User: The site on this bacterial YlxR domain-containing protein is crowded with arginines. How does a nanobody accommodate so much positive charge, along with the long side chains that carry it?

The target is: MGAKKGPRPKHVPQRTCVGCREVLAKRGLIRIVRTDGGVQLDKTGKLAGRGAYLHDKRSCWEKAIQRGSLARNLKIELTETDQANLIKWMDELPAEDGSTGA

The starting nanobody is: EVQLVESGGGLVQPGGSLRLSCAASGFTFSDYWMSWVRQAPGKGLEWVADISPDGSKKYYVDSVKGRFTISRDNAKKSLYLQMNSLRAEDTAVYYCAREYYDEDEDNAKFHRGQGTLVTVSS

In silico complex, binder last:
């Protein structure tokens, strides 16, 4: 009978954003994965490897990169290619609420 | 088993100073990044400062830069936070924290102690 999900409902996993260090439900966070080819954006949540989670807010990504917490949590040094990819992905994030009044 | 015991909190007036200490045991202290985190009443956790295993790299949240200094003594397995020029918004329970990765949950996590209360009030 051993069904994997059994009778206990899957609670939404919570993760720590490595930028602001707040704990949120996993579905509000973007996963960055360490791979042999560098860091990758993990849209499915299924890539193997050590992951780090960030809010979909530019400020969290900037903090994680500037303070070195992303690299530290992935246990790597970010290459120039990694940094360029992170900036590219960061530029694709939705606008932050209240960042600029108009 | 990992144990982290914070001390040195108390009531202090704005502009005052406190030095927090954390005694660590149950792990190889010198191998780990250590952190101070705080939780103001009714708020979430806020990361305050980080320090590298050898103490050579230190990072701070902007609101405490220039006022707080994180340090460690690996021989004594101790972590410290010197807090100067304290403000009312620094009122919080302060926790010593050790980062680790939980492979079963694929998540960065932190061991933390019970905390030490800092109250800044006139």
């Amino acid at each position: 009978m051993g069904a994997k999900k059994g009778p206990r409902p899957k609670h939404v996993p919570q993760r720590t954003c490595v930028g602001c260090r707040e704990v949120l439900a996993k579905r509000g966070l973007i996963r960055i994965v360490r791979t042999d080819g560098g860091v990758q954006l993990d849209k499915t949540g299924k890539l193997a490897g050590r992951g780090a989670y960030l809010h979909d807010k530019r400020s969290c990504w900037e903090k994680a990169i500037q303070r070195g917490s992303l690299a530290r949590n992935l246990k790597i040094e970010l290459t120039e290619t990694d940094q360029a990819n992170l900036i590219k992905w960061m530029d694709e994030l939705p606008a932050e609420d209240g960042s600029t009044g108009a | 088993e990992v144990q982290l015991v914070e001390s040195g909190g108390g009531l202090v007036q704005p502009g005052g100073s406190l030095r927090l200490s954390c005694a660590a045991s149950g792990f190889t202290f010198s191998d780990y990044w250590m952190s101070w985190v705080r939780q103001a009443p009714g708020k979430g956790l806020e990361w305050v400062a980080d320090i590298s295993p050898d103490g050579s790299k230190k990072y701070y949240v902007d609101s405490v830069k220039g006022r707080f200094t994180i340090s460690r003594d690996n021989a004594k397995k101790s972590l410290y936070l010197q807090m100067n020029s304290l403000r009312a918004e620094d009122t919080a329970v302060y926790y010593c924290a050790r980062e680790y990765y939980d492979e079963d949950e694929d998540n960065a996590k932190f061991h933390r102690g019970q905390g030490t209360l800092v109250t800044v009030s006139s």

Reply: Arginine can pair with carboxylates, donate hydrogen bonds or lie against aromatic rings. At the start, binder D50 and E99 form salt bridges with target R21 and R72, and binder D106 with target R31. Binder W33, W47, Y59 and Y101 rest against target R72, R21, R67 and R50, respectively. Numbering runs sequentially along each chain, without an antibody scheme. All structures and effects here are computed, not measured, and real binding may differ.

User: Does P53E make the binder–target association less stable?

Reply: No, it is predicted to become more stable. Neither proline nor glutamate holds a lasting target contact at this CDR2 position, although binder E103 gains a salt bridge to target R50. Extra negative charge may suit the basic surface, but no local contact explains the gain. This mutant becomes the reference, the best design so far, on which further swaps are made.

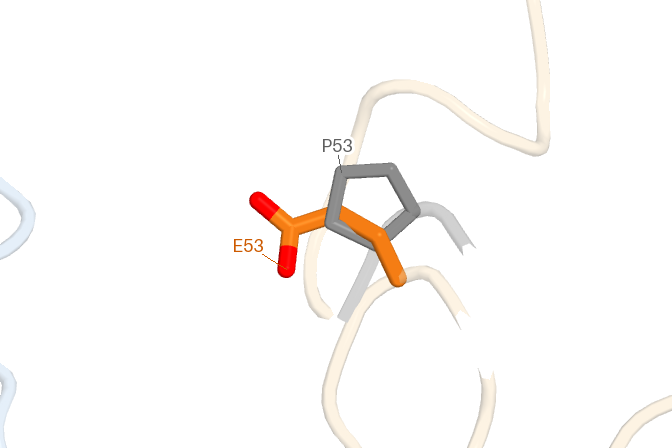
P53E has no target residue near enough to draw; close-ups show old side chains in gray, new ones in orange and target residues in blue. In every panel, a dashed line is a polar contact in that particular model; a bond that most other predictions lack is treated as absent in the text.

User: Where does the A108V mutant land relative to the reference?

Reply: On par in the predictions, so alanine stays. Valine keeps this CDR3 position's backbone hydrogen bond to target T16 and adds contact with target V18 and N73. Perhaps offsetting that, binder Y101 loses its hydrogen bond to the target G51 backbone, and binder E103 its salt bridge.

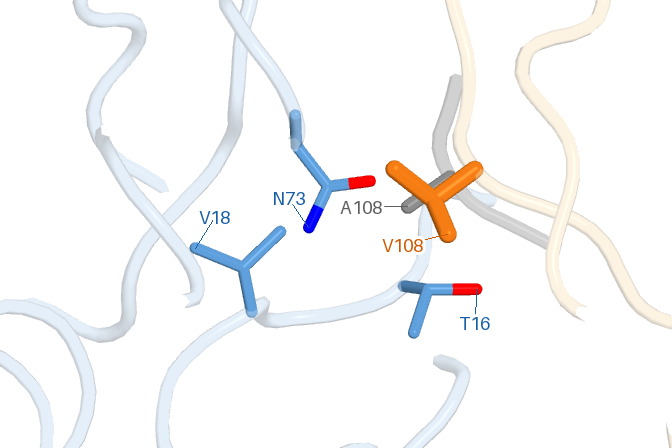
A108V is shown with target T16, V18 and N73.

User: Would Y101R make the binder better?

Reply: Probably not; it looks far worse. This CDR3 tyrosine lies against target R50 and hydrogen bonds to the target G51 backbone. With arginine, no reliable binding arrangement emerges. Losing the ring may be the cause, possibly compounded by charge repulsion.

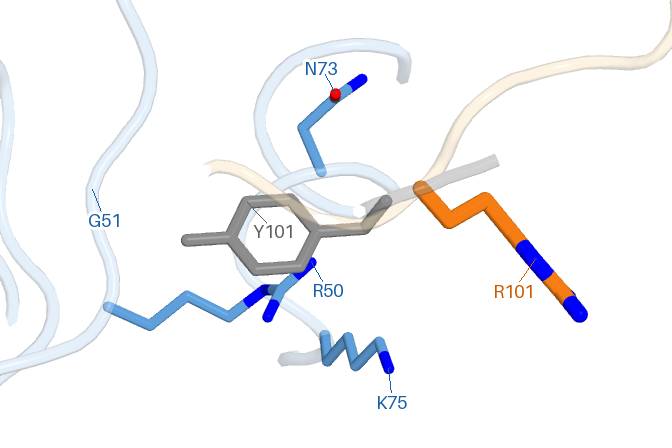
Y101R is shown with target R50, G51, N73 and K75.

User: Can you tell me whether binding gets worse or better with Y59M?

Reply: Worse, the prediction says. Methionine touches target R67 just as this CDR2 tyrosine does, while binder E103 loses its salt bridge to target R50. A flat ring may support the arginine better than a flexible chain.

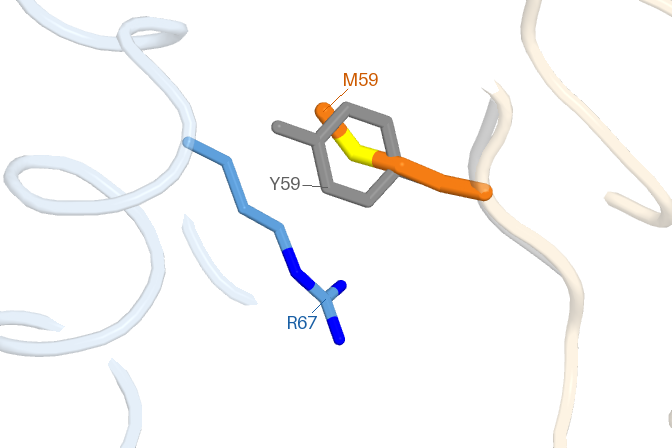
Y59M appears beside target R67, with the old binder laid onto the new pose.

User: Does Y101Q make the association less stable?

Reply: Yes, it is expected to be much less stable. The tyrosine's contacts with target R50 and G51 give way to an uncertain placement. Glutamine is neutral, so repulsion cannot explain both swaps here; the missing aromatic side chain is the likelier shared cause.

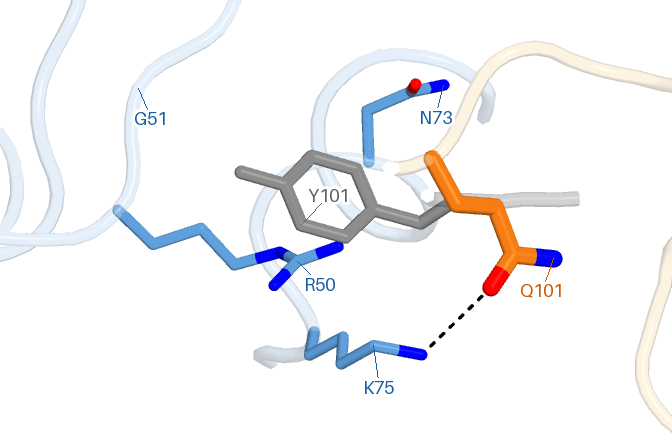
Y101Q is shown with target R50, G51, N73 and K75.

User: Where does S35Q land relative to the reference?

Reply: Below it, as computed. This CDR1 serine only grazes target R21, and the glutamine mutant cannot be placed with confidence. The longer side chain may lack room, though the contacts do not establish that.

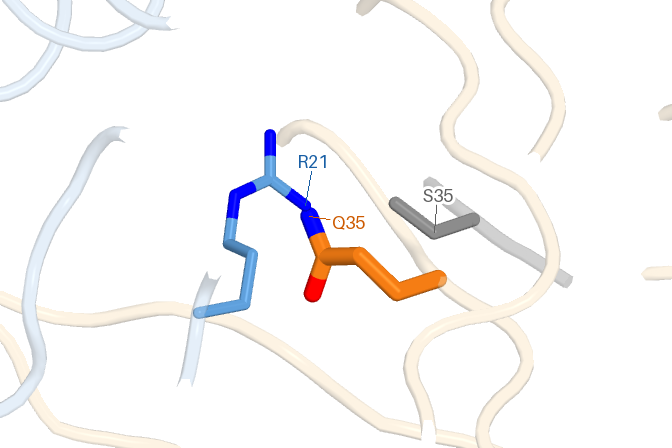
S35Q is shown with target R21.

User: Would W33D+E99L make the binder better?

Reply: Probably not; it looks much worse. In the reference, W33 in CDR1 leans on target R72, while E99 in CDR3 pairs with target R21 and R72 and hydrogen bonds to target N73. The mutant has no dependable pose. Leucine cannot form those polar links, but either swap could be responsible.

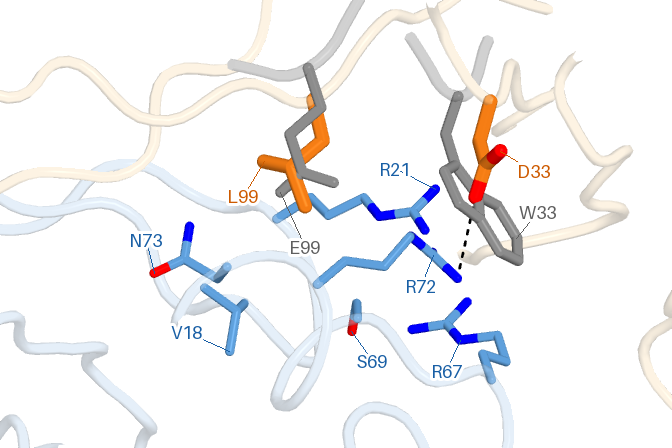
W33D+E99L is shown with target residues including R21, R67, R72 and N73.

User: Does binding get worse or better with Y101T+D106Y?

Reply: Far worse, by prediction, with the complex left uncertain. Reference D106, in CDR3, forms a salt bridge with target R31 and hydrogen bonds with target R15, G51 and Y53. Losing its charge may hurt, but binder Y101 also loses its ring, which could suffice.

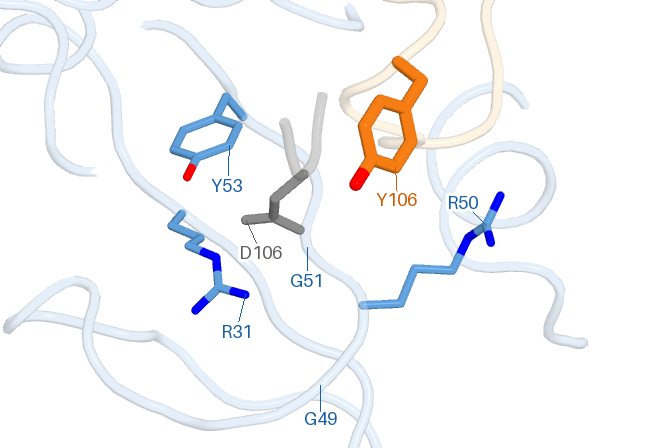
D106Y appears near target R31, G51 and Y53, with the mutant laid onto the earlier design's pose.

User: Does E105D make the association less stable?

Reply: Yes, modelled stability falls. This CDR3 glutamate hydrogen bonds through its backbone to target R15, whereas aspartate merely brushes target R8 and R15. The charge is unchanged, so the shorter side chain may favor a different loop shape.

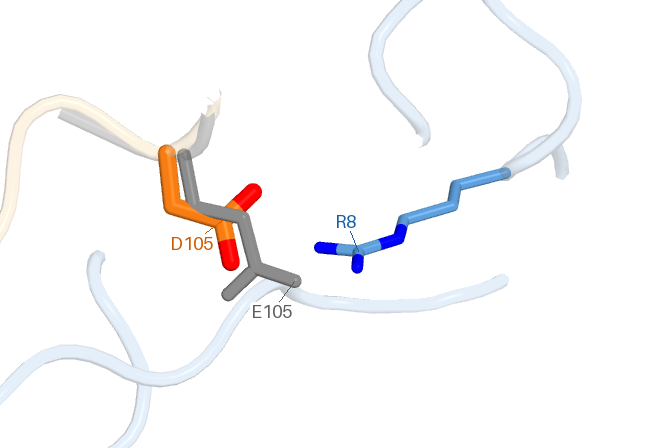
E105D is shown with target R8.

User: Where does E99L+N107V land?

Reply: Far below the reference in the predictions, with no trustworthy pose. Leucine removes the charge that pairs with target R21 and R72. Valine replaces a CDR3 asparagine that sits against target R15 and hydrogen bonds to the target T16 backbone. Both swaps strip polar groups, and their effects cannot be separated.

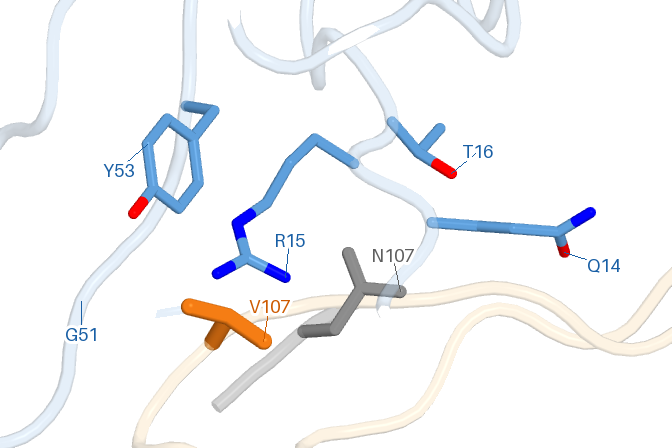
N107V is shown with target Q14, R15, T16, G51 and Y53.

User: Would W33Q+D106P make the binder better?

Reply: Probably not; it looks far worse, and its contacts are unresolved. The ring beside target R72 and the carboxylate facing target R31 both disappear. Proline may also distort CDR3, though neither swap is isolated.

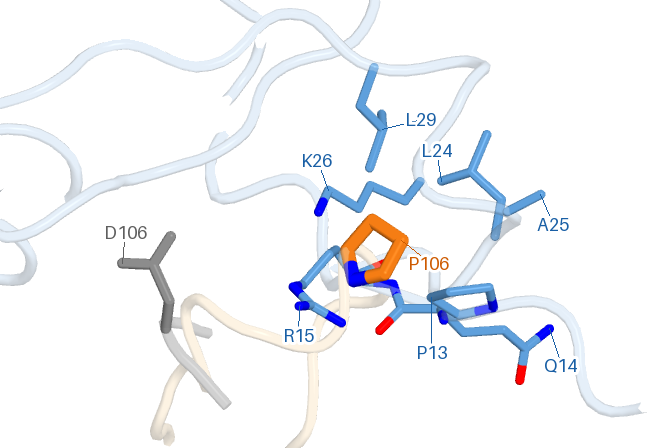
D106P appears near target Q14, R15 and K26, with the mutant laid onto the earlier design's pose.

User: Is binding worse or better with Y59H+D106R?

Reply: It is predicted to be much worse, and no convincing complex emerges. Histidine offers target R67 a smaller ring, and arginine reverses the charge facing target R31. Repulsion is plausible, but the histidine may contribute too.

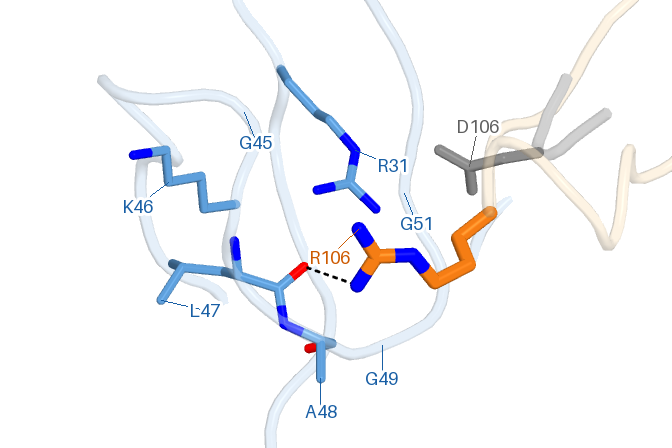
D106R is shown with target residues including R31, K46 and G51.

User: Does W33A+K58T make the association less stable?

Reply: No, computed stability rises, and this mutant becomes the reference. Alanine still touches target R72, so the tryptophan seems dispensable here. Position 58 in CDR2 has no persistent target contact before or after. Binder D50 gains a salt bridge to target R67, while binder E99 and Y101 lose their hydrogen bonds to target N73 and G51. Less bulk or less positive charge could be helping.

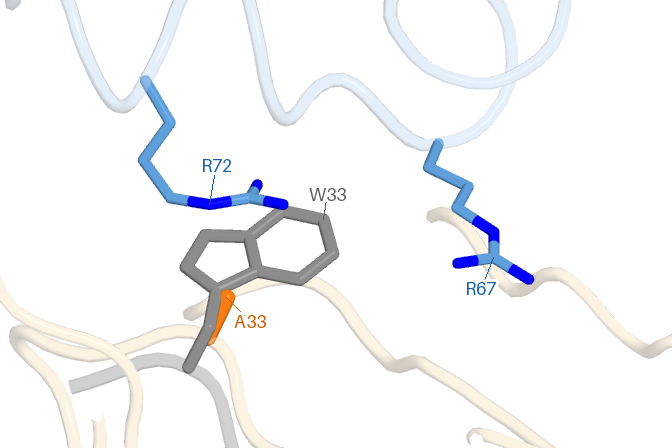
W33A is shown with target R67 and R72.

User: Where does Y32S+F110Y land relative to that reference?

Reply: Above it, as modelled, so both swaps carry forward. Position 32 in CDR1 makes no lasting contact either way. Neither does F110 in CDR3, but tyrosine there nestles against target T16 and R21 and hydrogen bonds to the latter. Binder S35 also gains a hydrogen bond to that arginine, and binder Y101 regains its bond to target G51. Meanwhile, binder E99 loses its bridge to target R21, and binder D106 its bonds to target R15 and Y53. The added hydroxyl is a plausible cause, though Y32S may contribute.

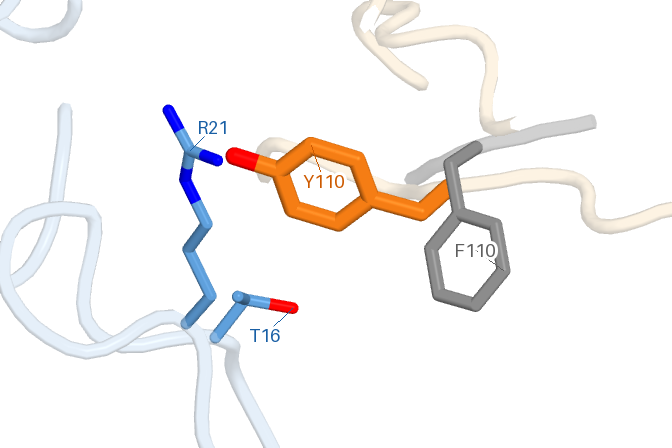
F110Y is shown with target T16 and R21.

User: Would E105G make the binder better?

Reply: Probably not; it looks far worse. This position's backbone hydrogen bond shifts from target R15 to target R50. Binder Y101 loses its hold on target R50 and G51, although binder D106 gains contact with target Y53. Together with E105D, this suggests that glutamate helps keep the loop aligned.

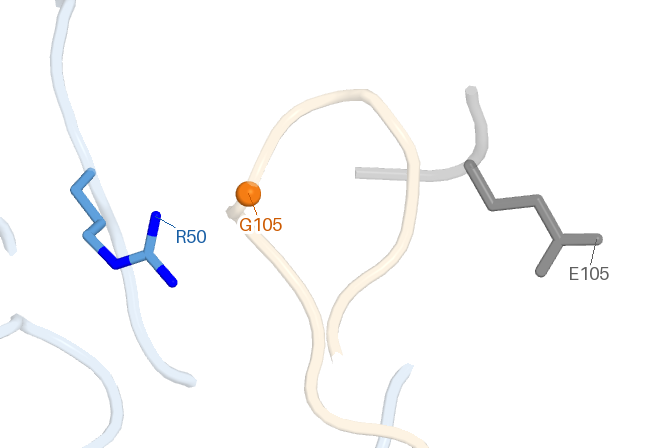
E105G appears beside target R50, with the old binder laid onto the new pose.

User: Does binding get worse or better with E53P+A108F?

Reply: Much worse is the expectation. In the current reference, binder E53 rests against target R72, which the restored proline scarcely reaches. Phenylalanine keeps the backbone bond to target T16 and meets target N73, but binder Y101 loses its bond to target G51, and binder Y110 its contact with target T16. Crowding and the reversal of a helpful swap may both count.

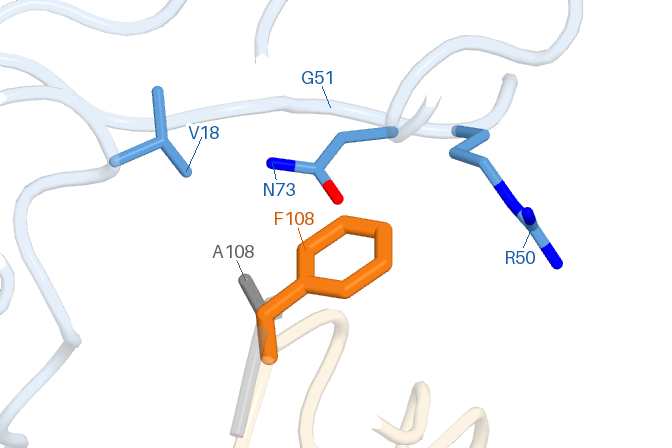
A108F is shown with target V18, R50, G51 and N73.

User: Does D104P+A108V make the association less stable?

Reply: No, predicted stability is about the same, and the reference stands. Neither residue at CDR3 position 104 steadily engages the target. Valine again keeps the bond to target T16 and reaches target V18 and N73. Binder D106 gains a hydrogen bond to target Y53, while binder Y101 loses its bond to target G51 and binder E103 its bridge to target R50, so gains and losses may cancel.

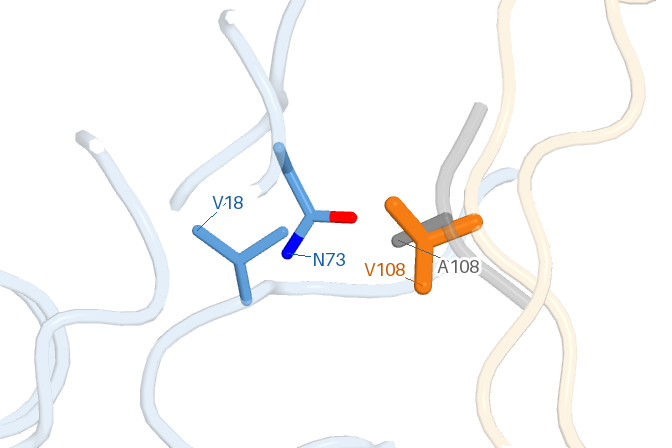
A108V is shown with target V18 and N73.

User: Which design comes out best overall?

Reply: The one carrying Y32S+W33A+P53E+K58T+F110Y. It is predicted to be far better than the start, with moderate confidence in its interface.

Its sequence is: EVQLVESGGGLVQPGGSLRLSCAASGFTFSDSAMSWVRQAPGKGLEWVADISEDGSKTYYVDSVKGRFTISRDNAKKSLYLQMNSLRAEDTAVYYCAREYYDEDEDNAKYHRGQGTLVTVSS

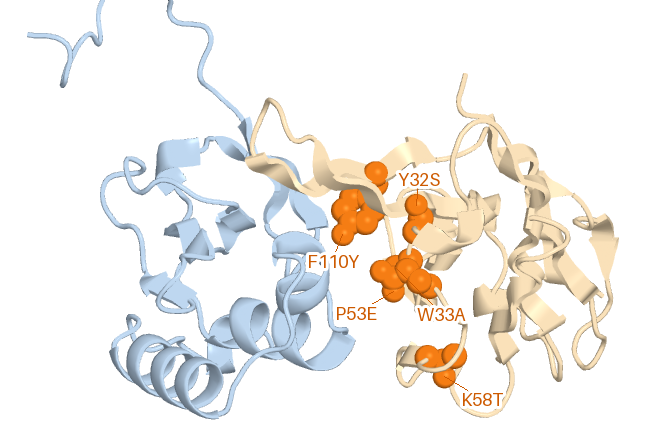
The final complex shows the target in pale blue and the binder in pale orange, with side chains that differ from the start as orange spheres.

User: What does this target want from a binder?

Reply: The predictions favor acids and aromatic rings arranged around its arginines. For the acids, binder D50 pairs with target R21 and R67, and binder E99, E103 and D106 with target R72, R50 and R31, respectively. Support for keeping binder E99 and D106 comes only from contacts and combined swaps, whereas glutamate at binder position 53 helps on its own.

Among the rings, binder Y101 against target R50 has the strongest support, followed by binder Y59 against target R67. Binder W47 and Y110 meet target R21, with the small binder S35 adding a hydrogen bond. Alanine is enough at binder position 33, at least alongside K58T.

CDR3 also relies on hydrogen bonds involving backbone, from binder E105 to target R15 and from binder N107 and A108 to target T16. Glutamate is favored at binder position 105, and alanine or valine fits at 108. The predictions argue against replacing the binder's tyrosines at 59 and 101, shortening 105 or putting glutamine at 35, and, less directly, against removing the acids at 99 and 106 or placing a large ring at 108. Extra contact alone does not promise a better design.